Biochemist: The target is a type II toxin-antitoxin system YafQ family toxin from an unclassified Bifidobacterium.

Target sequence: MYELSFSKEFLRDAKKLKKKHYDMGKLYEVFHVLERGDAETLRRKYRDHQLKGDLKAYRELHVEADWLLIYRVEENILLITLMRTGSHDQLLR

Starting nanobody: QVQLVETGGGLVQPGGSLRLSCTASGFEFFVFNVTWYRQAPGKQRELVAVIDYDGTKTNYTDSVRGRFTISRDNTKNMVYLQMNSLKPEDTAVYYCNVKSLGSWGQGTQVTVSS

Here is the predicted structure of the unmutated complex.
């Protein structure tokens, strides 16, 4: 079982999505899957993958088609930190 | 600034009921687990009930199980503790808390006395 932690950026992102009436229940489903470490469901349902290059410390999954969640895992302390969430356009740099 | 606010306490006779509320000003609960604690005079603060971020998982200390119900409404940014069949031993200051924030409010006094 992993503990979830949230970056300040993630909290701002999530608040925007809530104000835009995104279905927060779908986000909570992902939280439950992350907490139990269900790698098979992450891979099959949420298309979870490691990011490349300078971002290889992070993973990305799709809550839905254009709803991304970026996170990192610290396995030694069973901690998942949620970094960013939102559409591709919202998260592009 | 995060400020947790507990309300709904009061004086009630044994067997009575109270509903406590918890909210935060300037902070949204909807991704956080929330815990109710209580502290009676001369005792350490003890866990009463916990609810996860979407309300699908709850747990209670044994002395309140079956009498207290924790719930939440994330659209209103509120967490509740319904307390039924109150006993004198439930007399305490009740606090809501979010562990990751490390903040405590002033609490709300519950007194169960004839």

Structural biologist: Every structure and binding outcome here is a prediction, with no measurement behind it.

Biochemist: Numbering sequentially along each chain, the first candidate changes the binder's V to F at position 31, D to I at 54 and K to T at 57. What happens?

Structural biologist: V31, in CDR1, rests against the target's F6 and F31. In CDR2, D54 contacts target Y28 and hydrogen-bonds to H32, which K57 only grazes. Computed binding goes down sharply. No reliable pose emerges, and the loss cannot be pinned on any one substitution.

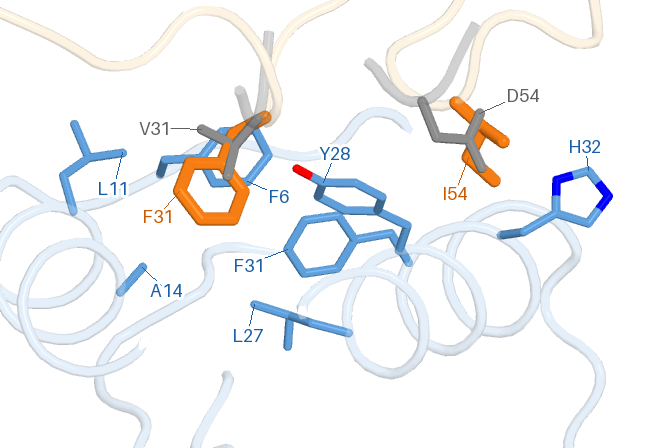
V to F at 31 and D to I at 54 near target F6, Y28, F31 and H32, with old side chains gray, new ones orange and target residues blue. The close-ups each come from a single predicted structure, whose polar contacts are dashed; a bond that most other predictions lack is treated as absent in the text.

Biochemist: What about F to N at position 30?

Structural biologist: This CDR1 ring lies against target A14, K15 and K18, while its backbone hydrogen-bonds to Y28. The candidate scores far below the starting design in predicted binding. Its placement is uncertain, but a small polar amide probably cannot cover the alanine and the lysines' hydrocarbon stems as a ring does.

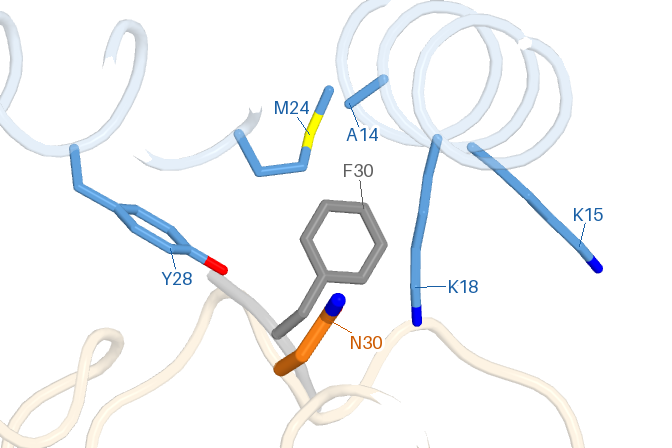
F to N at 30, laid onto the earlier design's pose, with target A14, K15, K18, M24 and Y28.

Biochemist: And F to I at position 32?

Structural biologist: The binder's F32, also in CDR1, touches target F6 and L11. Computed binding drops steeply, leaving no dependable pose. Isoleucine is still hydrophobic, so this patch seems to need the reach and flat face of a ring.

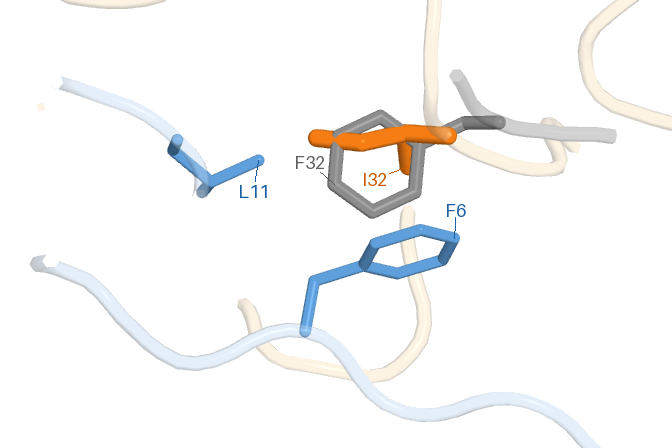
F to I at 32 beside target F6 and L11.

Biochemist: How does D to F at position 54 fare?

Structural biologist: It replaces the aspartate that meets target Y28 and H32, and predicted binding goes down a long way. The complex is too uncertain to read contacts from. Phenylalanine adds bulk and cannot hydrogen-bond to the histidine, and either could matter.

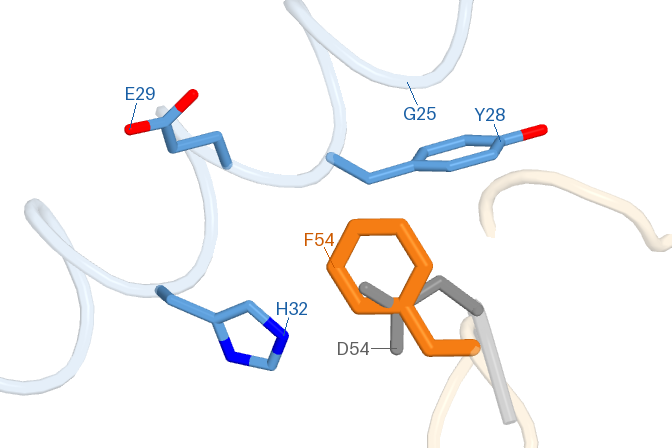
D to F at 54 among target G25, Y28, E29 and H32.

Biochemist: Next come F to P at position 32, D to Q at 52 and D to S at 54.

Structural biologist: F32 covers target F6 and L11, D52 in CDR2 brushes H32, and D54 contacts Y28 and bonds to H32. Together the substitutions score far below the start in predicted binding, with no trustworthy pose. Losing the ring or the carboxylate at 54 might suffice, and proline also constrains the loop, but the effects cannot be separated.

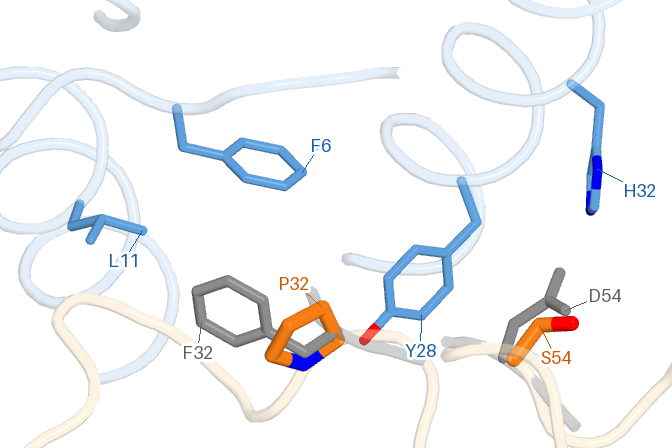
D to S at 54 and F to P at 32, laid onto the earlier design's pose, with target F6, L11, Y28 and H32.

Biochemist: Suppose we combine V to P at position 31, F to I at 32 and Y to W at 53.

Structural biologist: V31 and F32 share target F6, and reach F31 and L11 respectively. Y53, in CDR2, nestles against target Y28, F31, H32 and E35, hydrogen-bonding to the last two. Computed binding falls heavily, and the binder finds no convincing position. Isoleucine at 32 is damaging alone, so this says little about the proline or tryptophan.

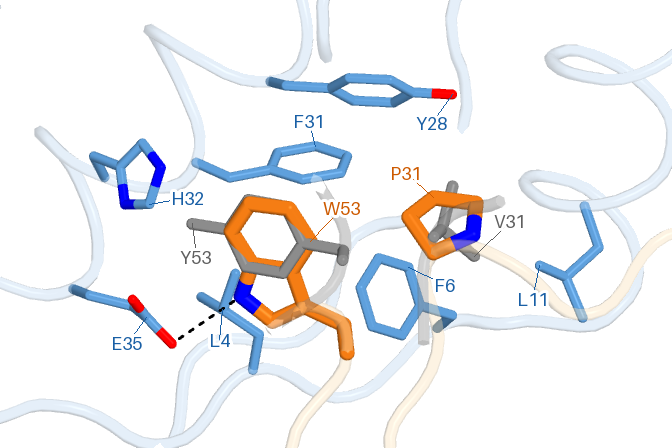
Y to W at 53 and V to P at 31, with target L4, F6, L11, Y28, F31, H32 and E35.

Biochemist: What does D to R at position 54 do?

Structural biologist: The aspartate beside target Y28 and H32 gives way to a long, positive side chain. There is a large decline in computed binding. No firm pose is available, though arginine is presumably a poor substitute for a compact hydrogen-bond acceptor next to the histidine.

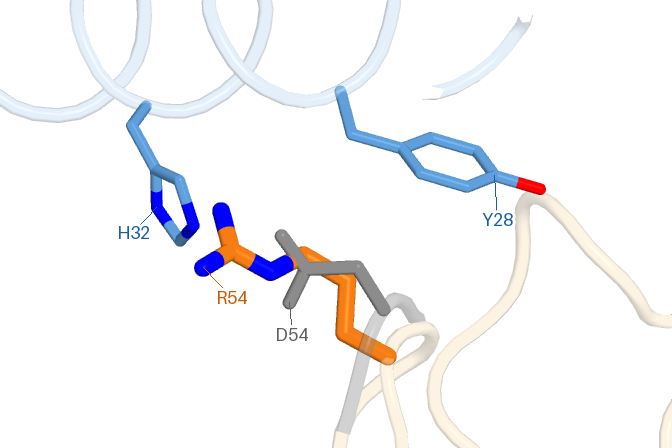
D to R at 54 beside target Y28 and H32.

Biochemist: And G to A at position 55?

Structural biologist: This CDR2 glycine has no lasting contact with the target. Computed binding goes up substantially, and the candidate becomes the current lead. Alanine makes no steady contact either, and the salt bridge from binder E28 to target K18 disappears, so the contacts do not explain the gain. Alanine restricts the backbone more than glycine, which may steady the loop carrying Y53 and D54.

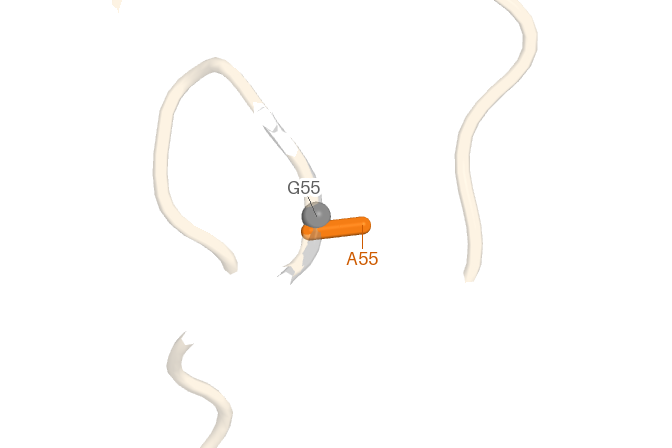
G to A at 55, with no target residue close enough to draw.

Biochemist: With A55 in place, what about D to V at position 54?

Structural biologist: D54 still meets target Y28 and bonds to H32. Valine scores far below the current lead in predicted binding and yields no credible pose. Since a small replacement fares poorly too, bulk is unlikely to be the whole story. The aspartate's carboxylate looks important.

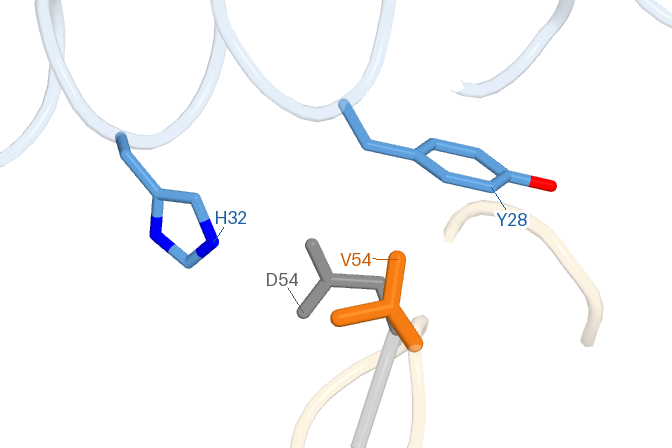
D to V at 54 beside target Y28 and H32.

Biochemist: Now take F to S at position 32, D to N at 52 and Y to R at 53.

Structural biologist: F32 sits on target F6 and L11, D52 skims H32, and Y53 contacts Y28, F31, H32 and E35. Computed binding goes down by a wide margin. R53 forms a salt bridge with target E35 and touches F6, Y28 and F31, but leaves H32. S32 loses steady contact, while N52 still skims H32.

CDR1 contacts also shift: binder F27 gains target L11, A14 and K15, while binder E28, F30 and V31 lose K15, A14 and F31 respectively. The new contacts apparently cannot make up for removing both rings, though no single substitution is isolated.

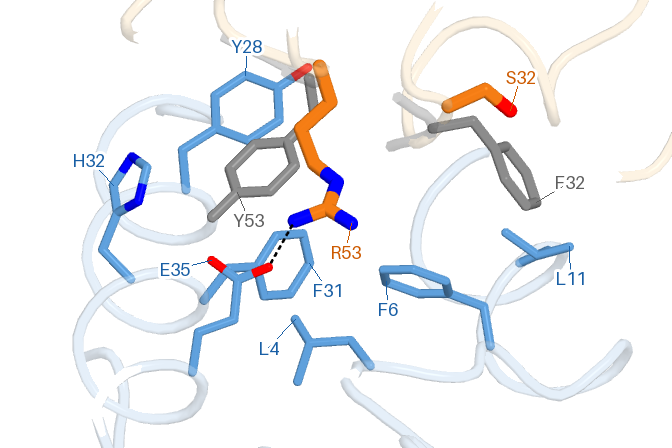
Y to R at 53 and F to S at 32, with target L4, F6, L11, Y28, F31, H32 and E35.

Biochemist: How about F to L at position 30?

Structural biologist: In the current lead, F30 touches target M24 as well as A14, K15 and K18. Leucine brings a steep fall in predicted binding and an unresolved pose. Taken with asparagine, this suggests that the site needs a broad ring, beyond simple hydrophobicity.

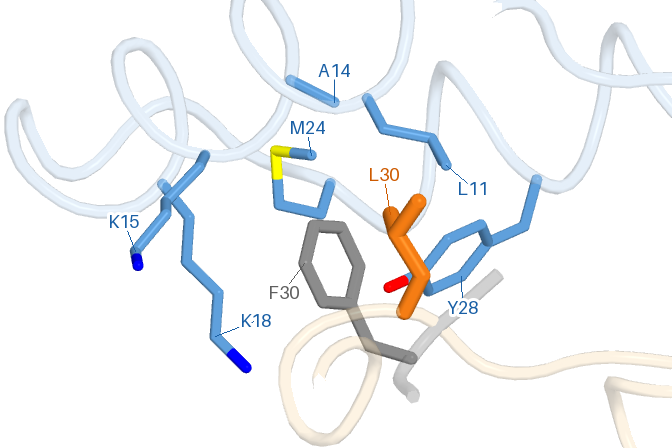
F to L at 30 among target L11, A14, K15, K18, M24 and Y28.

Biochemist: And Y to M at position 53?

Structural biologist: The tyrosine lies against target Y28, F31, H32 and E35, with hydrogen bonds to H32 and E35. Methionine scores well below it in computed binding, and the placement is unreliable. Both ring and hydroxyl are gone, so either loss could be responsible.

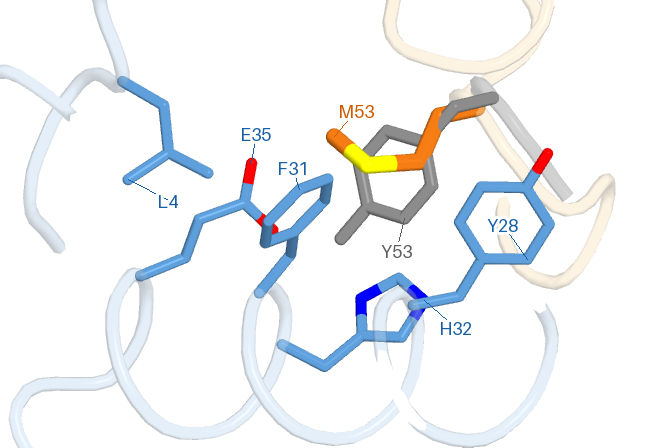
Y to M at 53, with target L4, Y28, F31, H32 and E35.

Biochemist: Then what of Y to F at position 53?

Structural biologist: That removes only the hydroxyl from the residue bonding to target H32 and E35. Computed binding is essentially unchanged, and the current lead keeps tyrosine. F53 touches the same Y28, F31, H32 and E35 without the hydrogen bonds. The ring's fit against these mostly aromatic neighbors therefore seems to be what counts.

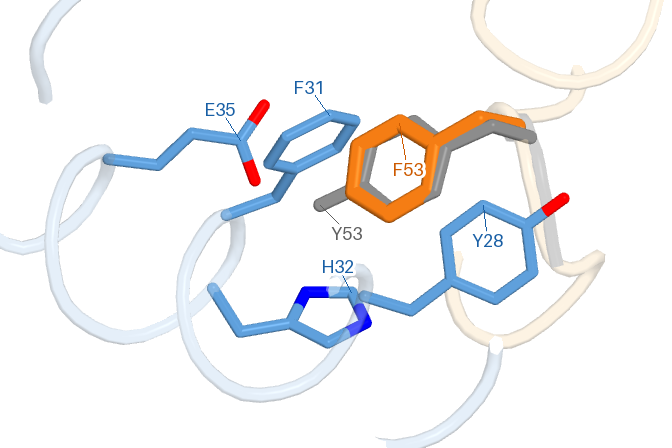
Y to F at 53 against target Y28, F31, H32 and E35.

Biochemist: What happens with K to R at position 57?

Structural biologist: The lysine makes only glancing contact with target M1, H32 and E35. Predicted binding goes up, and this candidate takes over as the current lead. R57 forms a salt bridge with E35, and binder T56 gains a hydrogen bond to target H32. Arginine's broad charged tip probably engages the glutamate more readily than lysine's does.

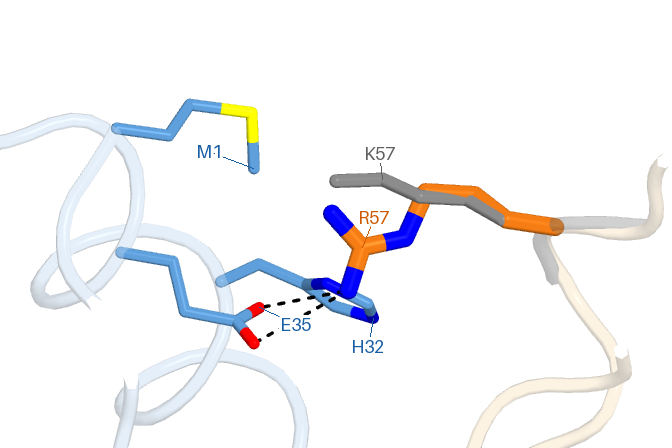
K to R at 57 near target M1, H32 and E35.

Biochemist: Next are F to Y at position 32, V to M at 34 and D to N at 52.

Structural biologist: F32 contacts target F6 and L11, V34 in CDR1 has no regular target contact, and D52 grazes H32. The candidate scores above the current lead in computed binding and replaces it, carrying all three substitutions forward. Y32 keeps F6 and L11, M34 stays out of steady contact, and N52 still grazes H32. Binder T56 loses its hydrogen bond. Keeping a ring at 32 fits the earlier pattern, but the contacts neither explain the gain nor show which substitution supplies it.

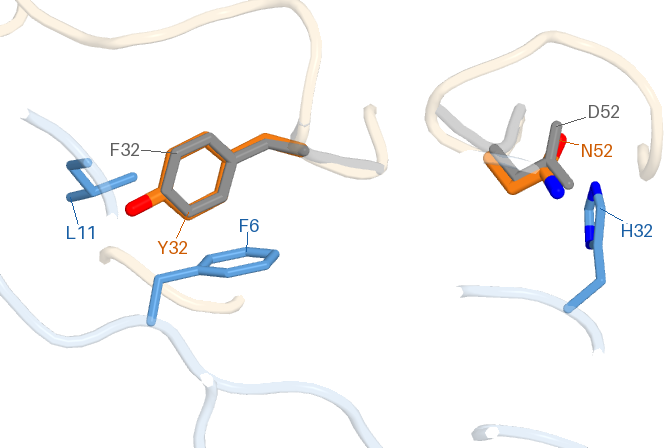
F to Y at 32 and D to N at 52, with target F6, L11 and H32.

Biochemist: And N to F at position 52?

Structural biologist: The asparagine only just reaches target H32. With phenylalanine, computed binding goes down a great deal. F52 has no steady target contact, and losing so faint a touch hardly explains the drop. A bulky ring may disturb the shape of CDR2.

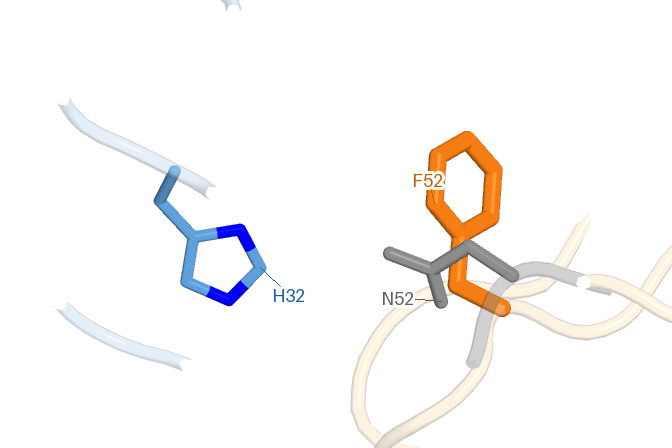
N to F at 52 near target H32.

Biochemist: Which design comes out best overall?

Structural biologist: The one with G to A at 55, K to R at 57, F to Y at 32, V to M at 34 and D to N at 52. It scores far above the start in predicted binding, with a confidently modelled interface.

Final nanobody: QVQLVETGGGLVQPGGSLRLSCTASGFEFFVYNMTWYRQAPGKQRELVAVINYDATRTNYTDSVRGRFTISRDNTKNMVYLQMNSLKPEDTAVYYCNVKSLGSWGQGTQVTVSS

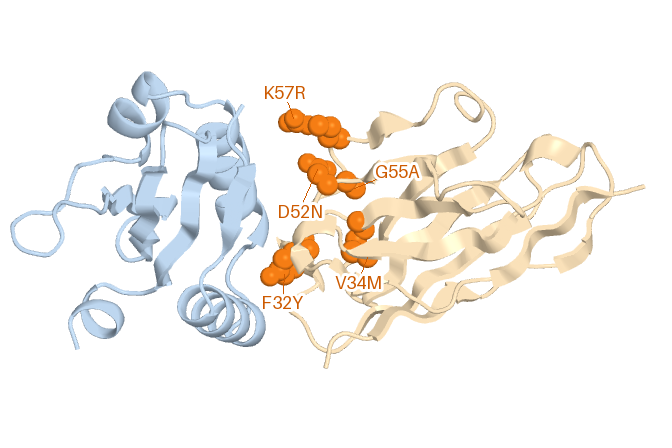
The whole final complex, with the target pale blue, the binder pale orange and side chains that differ from the start as orange spheres.

Biochemist: So what does this target want from a binder?

Structural biologist: The predictions favor aromatic rings against its largely helical surface: phenylalanine at binder position 30 for target A14, K18 and M24, tyrosine or phenylalanine at 32 for F6 and L11, and either at 53 for Y28, F31, H32 and E35. They also favor aspartate at 54, hydrogen-bonded to target H32. Binder V31 adds contact with target F6 and F31, E28 with L11 and K15, and framework N74 bonds to Y28, though none is varied alone.

Around that core, they favor alanine over glycine at 55, a small polar residue at 52, and arginine over lysine at 57. In the final model R57 rests on target M1, so its salt bridge to E35 may not persist. The changes they warn against are removing the rings at 30, 32 or 53, even for other hydrophobic side chains, giving up the aspartate at 54, and placing a bulky ring at 52.